The surface this antibody Fv covered on its target, a germin-like protein from Malpighiales, was a patch of β-strands and adjoining loops that mixed hydrophobic side chains with polar and acidic ones. All structures and binding outcomes here were predicted by computation, and none came from an experiment.

Target: MNSTLFFCIFLSTCIDICLSDSDNLQDTCPTATTGKQTVFINGFPCKNPNSIVASDFKSSKLSRPGLNTLGLSIARTDLEVNGLMVPHSHPRASEMFFVSTGVVIAGFIDTQTKLFQKTLKAGEVFVFPQGLLHFCINDGFNSAVVFSVLNSQNPGVVKIADAIV

Starting antibody: VH: EVQLLESGGGLVQPGGSLRLSCAASGFTVSSDIMSWVRQAPGKGLEWVSAIFRYSGSTYYADSVKGRFTISRDNSKNTLYLQMNSLRAEDTAVYYCARTHYVKGKRDELWGRGTLVTVSS VL: QSVLTQPPSVSAAPGQKVTISCSGSSSIPGDDKFSWYQQLPGTAPKLLIYDNNKRPSGIPDRFSGSKSGTSATLGITGLQTGDEADYYCGTNLVDTETSVFGGGTKLTVL

The two are predicted to dock like this:
């Protein structure tokens, strides 16, 4: 094999790897908890497709679902009156913030330290851009229930360290 | 040592105006939800208005909406109720109240009230 | 017509238990939480119970509250003559960010 042919084969192989189909091998990847696994997506073992059932897609908690490829997460937060969702950021996700009940103030600070803040009532939505510091406080008379939808199953959380004050 | 003291009540003719004041001491008036509650002579309590801590959003009972305005002056640590277009049915003792929450525990402080009489 | 309905009066002897009811009309959202207030003669109201069954600091445990559906109950055990007062239920309406009180119940300690 001459050097030119070997370089052409190597480039073709690297290009194929770099351009390979990023579609998952299975339509779904509910996390496997037992047994030998032959398929991993994003480092998580998948259930055998023939053993997947409807209950694999149910969660009793609004946190990380068992689906590795979902690309979404949802959270419910209950805030007591004057309750504070302390300032934090999600390095790997934007967040759509929905007020189910109550009156809350939600805000974020951009990279130029400008504050964007609004009072939200039930039925209203606010967006926290990816990676930005954001917060929420219950301003009303009643406990507030808010839901968040994040465009990652693993959004991450970074909180302000107490020592930095 | 927290206290609330209402003032500004008195006799006024129908269609007149009054401004009630509620002086706060021992806490900052903007730190909690502040409310006005009234009680007509011999009658029960009726919630009138509130101003929310952070937004400063104001809310009113239907019976006073458009006629009454709640406000606060943080430099004077005072809550106000501006009452316009007064009616005989507005005759009551007016209380100011503070609703305070710490770690999910609610505490309330009420003033002693100020009498408003609307009569010709 | 009141959104919250209370009996106009109740009575009991010292040392006994009494309950005071508060019935919400069909217009009250089912998730609202109830509060209870005591008003002694000639004084401002005092919060006894919030969030259906919680007591503020300084309120003795002989005062208790409960909720069933849109109705609330205040219980007072070990009645004292100093408990003779008017008692009001209240709730914060989620839909309007407003508050309402019941018509009040006069407790007489005989």
């Amino acid at each position: 094999m001459n050097s030119t042919l070997f370089f052409c084969i190597f480039l073709s192989t690297c290009i194929d790897i770099c351009l390979s189909d990023s579609d998952n091998l299975q339509d779904t990847c509910p996390t496997a908890t037992t047994g030998k696994q032959t398929v991993f997506i994003n480092g998580f073992p998948c259930k055998n497709p023939n053993s997947i059932v409807a209950s694999d897609f149910k969660s009793s908690k609004l946190s990380r679902p068992g689906l590795n490829t979902l690309g979404l997460s949802i959270a419910r937060t209950d805030l007591e009156v004057n309750g504070l969702m302390v300032p934090h950021s999600h390095p790997r996700a934007s967040e759509m913030f929905f007020v189910s009940t109550g009156v809350v103030i939600a805000g974020f600070i951009d990279t130029q330290t400008k504050l964007f803040q609004k009072t939200l009532k039930a039925g209203e939505v606010f967006v926290f851009p990816q990676g930005l510091l954001h917060f929420c406080i219950n301003d009303g008379f009643n406990s507030a229930v808010v839901f968040s939808v994040l465009n990652s199953q693993n959004p991450g959380v970074v909180k302000i360290a107490d020592a930095i004050v | 040592e927290v206290q609330l003291l209402e003032s500004g009540g008195g006799l006024v003719q129908p269609g007149g105006s009054l401004r009630l004041s509620c002086a706060a001491s021992g806490f900052t008036v903007s730190s909690d939800i502040m409310s006005w509650v009234r009680q007509a002579p011999g009658k029960g309590l009726e919630w009138v208005s509130a101003i929310f801590r952070y937004s400063g959003s104001t809310y009113y009972a239907d019976s006073v909406k458009g006629r009454f305005t709640i406000s606060r002056d943080n430099s004077k640590n005072t809550l106000y109720l501006q009452m316009n277009s007064l009616r005989a049915e507005d005759t009551a003792v007016y209380y100011c109240a503070r609703t305070h929450y710490v770690k999910g525990k609610r505490d309330e402080l009420w003033g002693r009230g100020t009498l408003v009489t609307v009569s010709s | 017509q009141s959104v919250l309905t209370q009996p106009p009066s109740v009575s009991a002897a010292p040392g006994q238990k009494v309950t005071i009811s508060c019935s919400g009309s069909s217009s009250i959202p089912g998730d609202d939480k109830f509060s209870w207030y005591q008003q002694l003669p000639g004084t401002a109201p005092k919060l006894l119970i919030y969030d259906n069954n919680k007591r503020p600091s300084g309120i003795p445990d002989r005062f208790s509250g409960s909720k069933s559906g849109t109705s609330a109950t205040l219980g007072i055990t070990g009645l004292q003559t100093g408990d003779e007062a008017d008692y009001y239920c209240g709730t914060n309406l989620v839909d309007t960010e407003t508050s309402v009180f019941g018509g009040g119940t006069k407790l007489t300690v005989l």

Numbering runs sequentially along each chain, without an antibody scheme. Antibody residues are labelled heavy-chain or light-chain, and unlabelled residues are the target's. At the outset, heavy-chain CDR-H2 lay across Val103, Ile105, Ile137 and Asp139, while both chains met Phe141. Each step was built on and compared with the reference, the best design up to then.

## Step 1

Heavy-chain F52Y/Y54K was combined with light-chain S99V. Heavy-chain Phe52 had rested on Val103, Asp139, Gly140 and Phe141, and heavy-chain Tyr54 on Ile105, Ile137 and Asp139; light-chain Ser99 only grazed Phe141. The predicted binding outlook was strongly negative. No reliable pose emerged, so the loss could not be traced to one substitution.

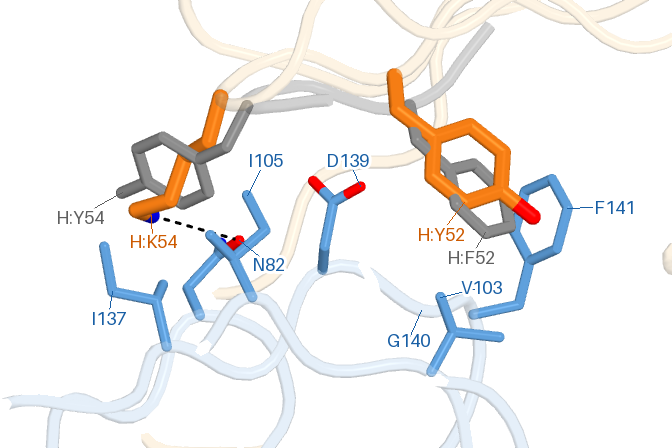
Heavy-chain F52Y/Y54K near Val103, Ile105, Asp139 and Phe141, with old side chains gray, new ones orange and target residues blue. Here and below, any dashes link polar atoms that lie close in one sampled model; the text counts only contacts that most of the models share.

## Step 2

Heavy-chain S35T/F52Y/Y54H/Y101T changed the same aromatic pair, along with a serine at the edge of Phe141 and a tyrosine lying on Val81. The mutant's predicted binding was diminished. Its placement was uncertain, and the causes remained entangled.

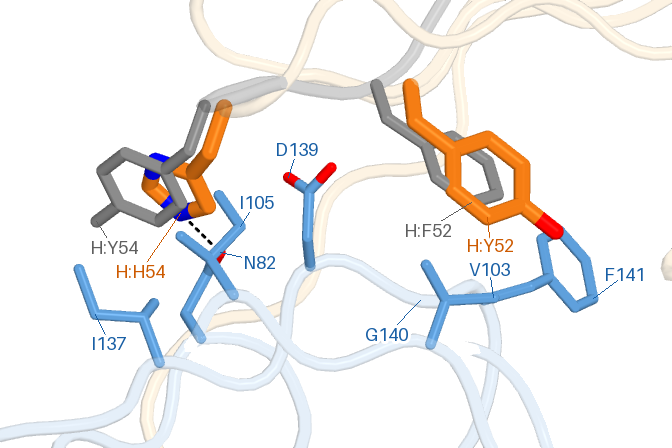
Heavy-chain F52Y/Y54H beside Val103, Ile105, Ile137, Asp139 and Phe141.

## Step 3

Heavy-chain V102Y enlarged a CDR-H3 residue that had no persistent target contact. This form was predicted to perform on a par with the reference. The tyrosine found no steady partner either, which probably explained the indifference, and it was not kept.

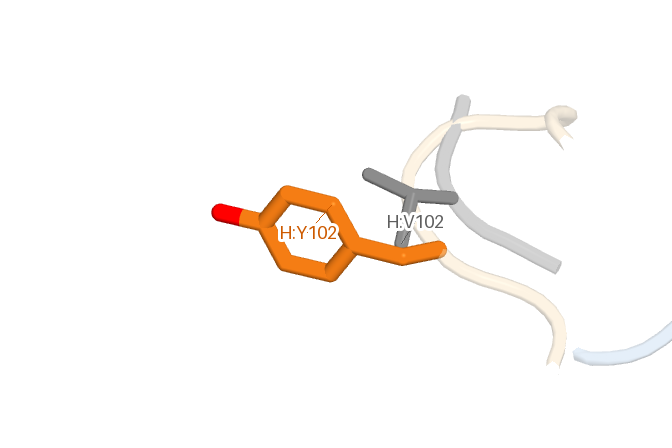
Heavy-chain V102Y, with no target residue near enough to draw.

## Step 4

Heavy-chain F52Y alone added a hydroxyl to the ring lying against Val103 and the Asp139–Phe141 stretch. Computed binding strength seemed lower than for the reference. The model gave no dependable pose, but I would infer that this site had little tolerance for extra length or polarity. That may also have contributed in steps 1 and 2.

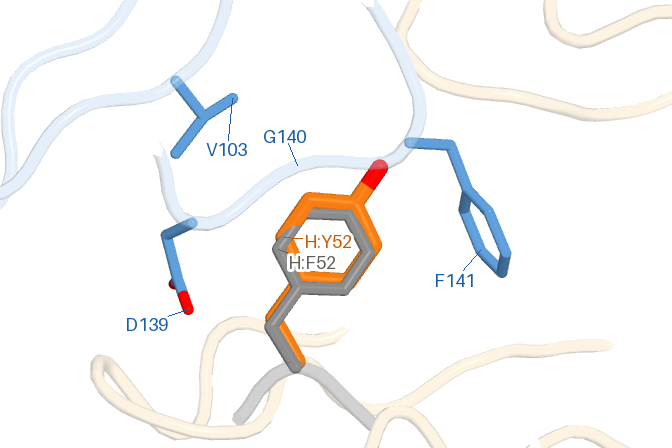
Heavy-chain F52Y against Val103, Asp139, Gly140 and Phe141.

## Step 5

Heavy-chain F52L replaced that same ring, on Val103 and Asp139–Phe141, with a smaller aliphatic group. The predicted outlook was positive, and this became the reference. Leucine kept all the ring's partners. Heavy-chain Arg53 gained a hydrogen bond to the Gly140 backbone, although heavy-chain Ser55 left Ile105. A compact hydrophobe may have let CDR-H2 settle better against the target's loop.

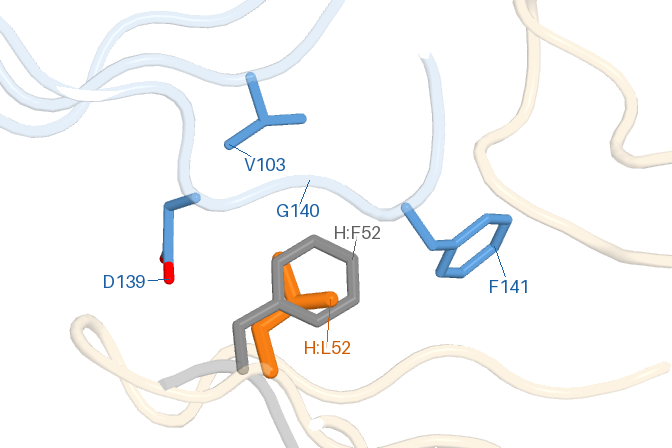
Heavy-chain F52L against Val103, Asp139, Gly140 and Phe141.

## Step 6

Heavy-chain A50G/L52M/R53L altered an alanine skimming Phe141, the new leucine, and an arginine that lay on Asn82 and hydrogen-bonded to the Asp139 and Gly140 backbone. Modelled binding was diminished. Heavy-chain Met52 missed Val103, and heavy-chain Leu53 still touched Asn82 but could not supply arginine's hydrogen bonds. Those losses plausibly outweighed new contacts with Phe141 elsewhere.

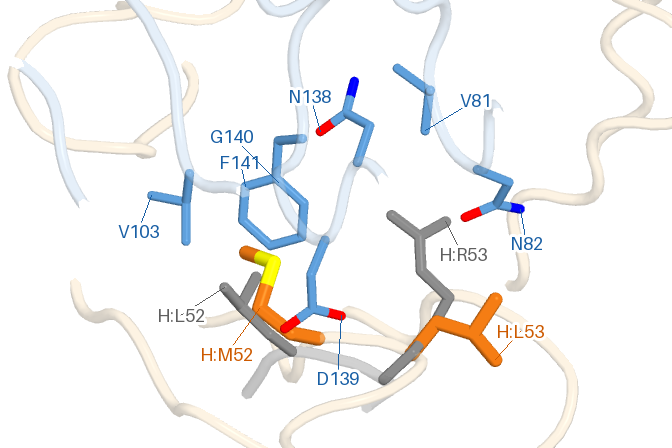
Heavy-chain L52M/R53L near Asn82, Val103, Asp139, Gly140 and Phe141.

## Step 7

Heavy-chain Y54D/G104R accompanied light-chain N92T/L93F. Heavy-chain Tyr54 had spanned Asn82, Ile105, Ile137 and Asp139, and light-chain Asn92 had bonded to the Phe141 backbone; the other two brushed Glu80 and Asn142, respectively. This form was predicted to perform far worse than the reference. It could not be placed with confidence. A carboxylate beside Asp139 and two isoleucines was a reasonable suspect, though never tested alone.

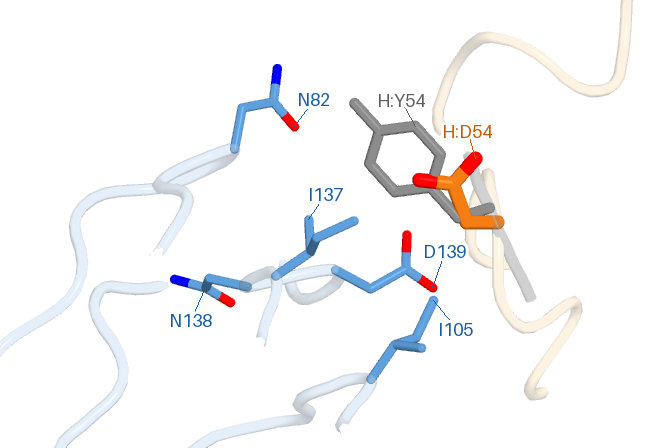
Heavy-chain Y54D among Asn82, Ile105, Ile137 and Asp139.

## Step 8

Heavy-chain R53Y/S55N/Y101W came with light-chain L93A. The heavy-chain arginine and serine had both hydrogen-bonded to Asp139, the tyrosine covered Val81, and the light-chain leucine hardly reached Asn142. Predicted binding strength seemed far below the reference. With no trustworthy pose, disruption of the bonds around Asp139 was only a possible explanation.

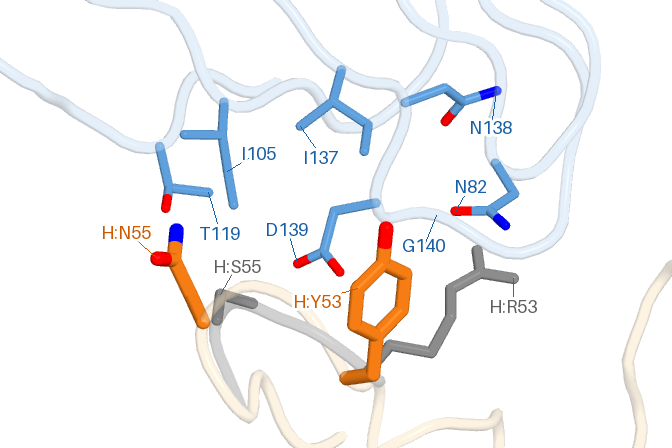
Heavy-chain R53Y/S55N laid onto the reference pose, near Asn82, Thr119, Asp139 and Gly140.

## Step 9

Heavy-chain V102Y returned with light-chain D95K/S99P. Of the old residues, only light-chain Ser99 reached the target, and it just skimmed Phe141. The computed outlook was positive, and all three were carried forward. The proline packed against Phe141, as did heavy-chain Tyr59. Heavy-chain Arg53 bonded to the Asn138 backbone, and the heavy-chain Tyr101 backbone to Asn82. Neither the new tyrosine nor the lysine held a steady contact. Better enclosure of Phe141 was an attractive explanation, but the proline's share was not isolated.

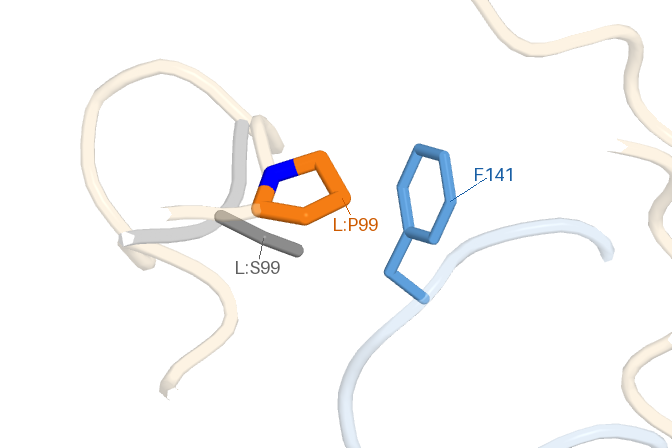
Light-chain S99P beside Phe141.

## Step 10

Heavy-chain L52F/S55R/Y59I changed two residues touching Phe141 and the serine that touched Thr119 and bonded to Asp139 through both backbone and side chain. The mutant's predicted binding was diminished. Both Phe141 contacts survived, but heavy-chain Arg55 instead engaged Ile105, Gln117 and Thr119, and heavy-chain Tyr54 lost its backbone bond to Asp139. A new salt bridge from heavy-chain Arg53 to Asp139 apparently did not compensate.

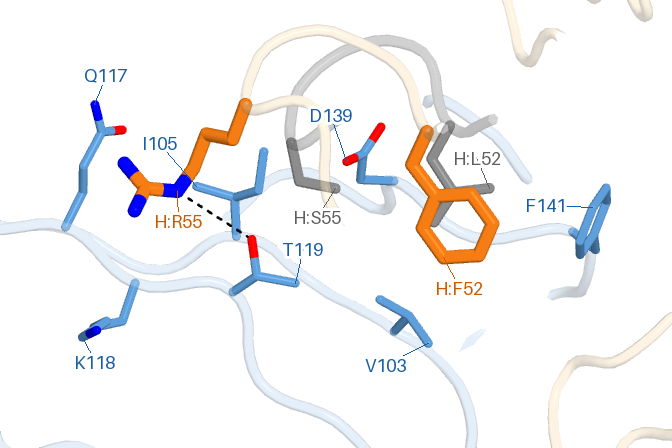
Heavy-chain L52F/S55R near Ile105, Gln117, Thr119, Asp139 and Phe141.

## Step 11

Heavy-chain L52H/G104S was paired with light-chain E97K/P99W. The leucine and proline had flanked Phe141, the glycine backbone had bonded to Glu80, and the glutamate had lain on Val103. This form was expected to perform much worse than the reference. No convincing pose resulted; polarity or crowding around Phe141 might have been responsible, as might the charge reversal.

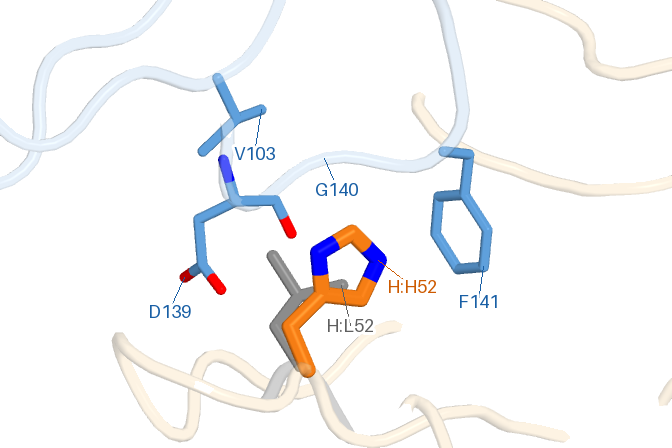
Heavy-chain L52H laid onto the reference pose, by Val103, Asp139, Gly140 and Phe141.

## Step 12

Heavy-chain Y54R/S55T/Y101T/G104S replaced two residues bonded to Asp139, the tyrosine on Val81 and the glycine at Glu80. Modelled binding strength seemed lower than for the reference. Most contacts persisted, and heavy-chain Arg54 even formed a salt bridge with Asp139. However, heavy-chain positions 53 and 55 lost their backbone bonds to that aspartate, suggesting that close backbone fit mattered more than charge pairing.

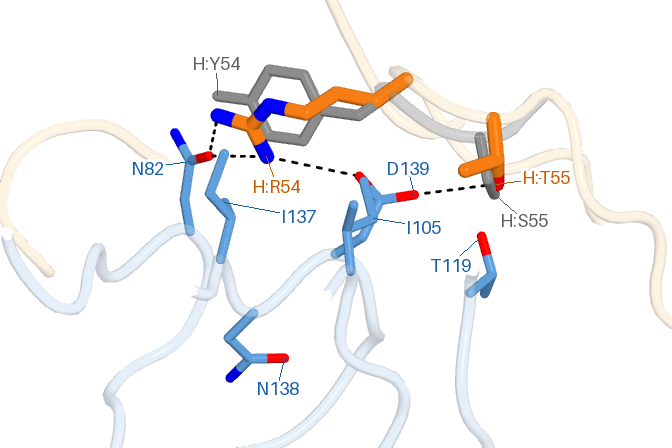
Heavy-chain Y54R/S55T near Asn82, Ile105, Thr119, Ile137 and Asp139.

## Step 13

Heavy-chain R53G/Y54A/Y59Q went in with light-chain V94Q. The first two positions had engaged Asn82 and the Ile137–Asp139 stretch, the third Phe141, and the light-chain valine Thr101. The predicted outlook was strongly negative. The pose was unresolved, as might follow from removing so much packing surface at once.

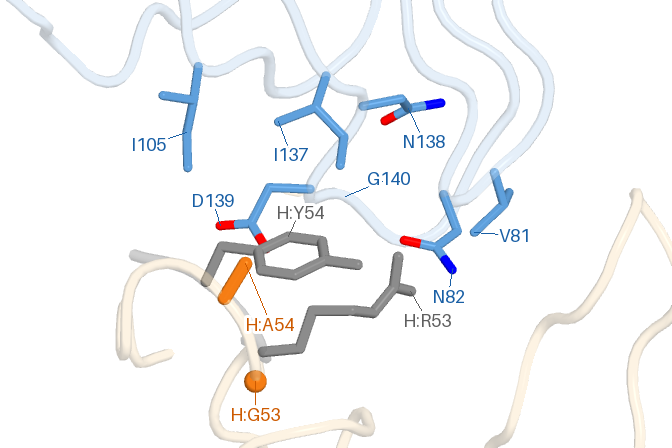
Heavy-chain R53G/Y54A laid onto the reference pose, near Asn82, Ile105, Ile137 and Asp139.

## Step 14

Heavy-chain S31D/S57D/T99D was joined by light-chain P29S. Heavy-chain Ser57 had grazed Thr119, and the others had no lasting target contact. Predicted binding was enhanced, and all four entered the reference. None gained a partner, and heavy-chain Tyr59 left Phe141, so the contacts did not explain the improvement.

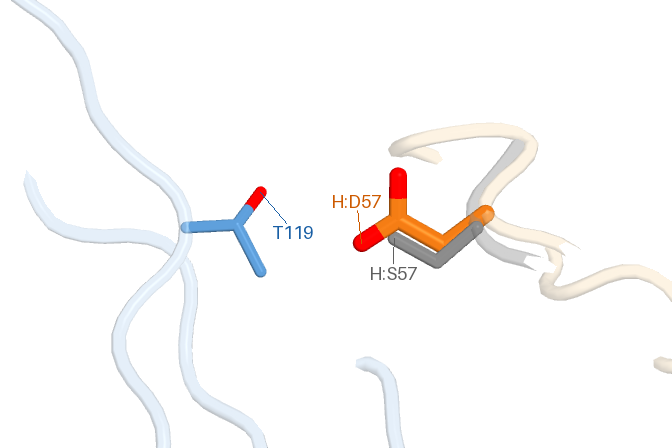
Heavy-chain S57D near Thr119.

## Step 15

Heavy-chain I33L/L52F/Y54L/G104Y altered two residues on Phe141, the tyrosine reaching from Asn82 to the isoleucines, and the glycine near Glu80. This form was computed to perform far worse than the reference. Heavy-chain Leu54 kept the isoleucines but lost Asn82, and heavy-chain Arg53 traded its bonds to Asn138 and Asp139 for one to Asn82. Added packing on Val103, Gly140 and Glu80 seemingly could not offset the weakened polar network.

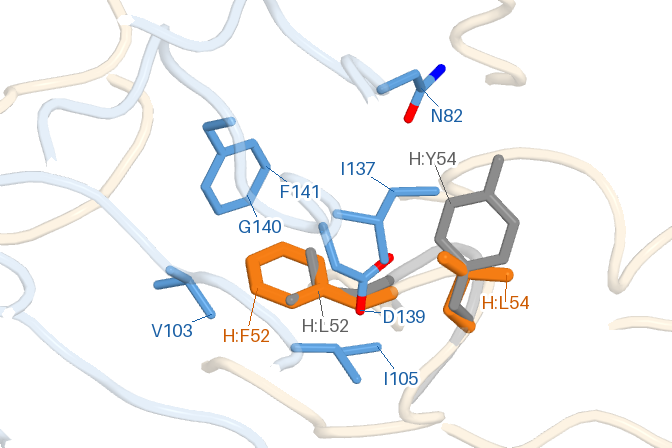
Heavy-chain L52F/Y54L near Asn82, Val103, Ile105, Asp139 and Phe141.

## Step 16

Heavy-chain A50I was combined with light-chain K33R/P99T. The alanine and proline had packed on Phe141, while the lysine just reached Ser143. Predicted binding strength seemed lower than for the reference. The isoleucine kept Phe141, but the threonine scarcely touched it. Light-chain Arg33 formed a salt bridge with Glu80, which also came close to the like-charged light-chain Asp51. Heavy-chain Arg53 again lost its bonds to Asn138 and Asp139, and any of these shifts could have contributed.

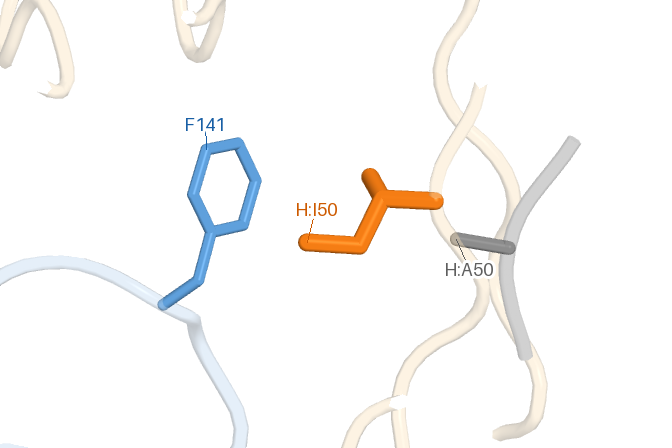
Heavy-chain A50I beside Phe141.

## What the target asks of a binder

The best design came from step 14 and carried heavy-chain S31D/F52L/S57D/T99D/V102Y and light-chain P29S/D95K/S99P. Its interface was modelled with confidence, and its predicted binding was far better than the starting antibody's.

Final antibody: VH: EVQLLESGGGLVQPGGSLRLSCAASGFTVSDDIMSWVRQAPGKGLEWVSAILRYSGDTYYADSVKGRFTISRDNSKNTLYLQMNSLRAEDTAVYYCARDHYYKGKRDELWGRGTLVTVSS VL: QSVLTQPPSVSAAPGQKVTISCSGSSSISGDDKFSWYQQLPGTAPKLLIYDNNKRPSGIPDRFSGSKSGTSATLGITGLQTGDEADYYCGTNLVKTETPVFGGGTKLTVL

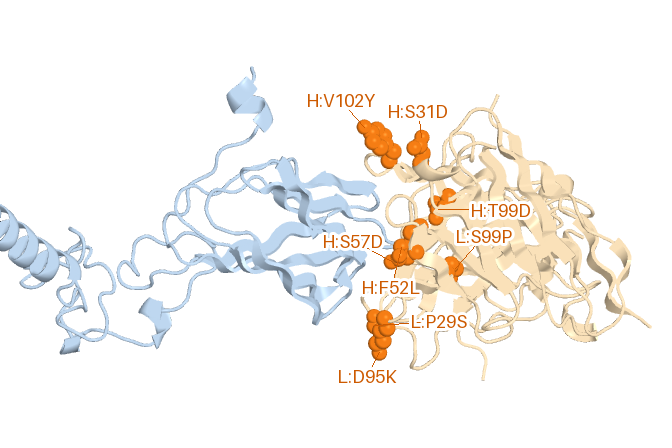
The final complex, with the target pale blue, the antibody pale orange and side chains that differ from the start as orange spheres.

The predictions favored compact, largely nonpolar packing around Phe141, from heavy-chain Ile33, Ala50 and Leu52 and light-chain Pro99. Only the leucine's benefit was shown in isolation.

They also favored hydrogen bonds to Asp139 and the neighboring backbone, supplied by heavy-chain Arg53, Tyr54 and Ser55. That called for a long donor at the first position, an aromatic at the second that could cover Ile105 and Ile137 while bonding to Asn82, and a small polar residue at the third. Every variant that altered this trio fared worse, though always with several substitutions at once. At the rim, heavy-chain Tyr101 covered Val81, and light-chain Asn92, Val94 and Glu97 met Thr101, Val103, Phe141 and Asn142.

The predictions argued against polar rings at heavy-chain position 52, and against accepting a new salt bridge at the cost of the backbone hydrogen bonds to Asp139.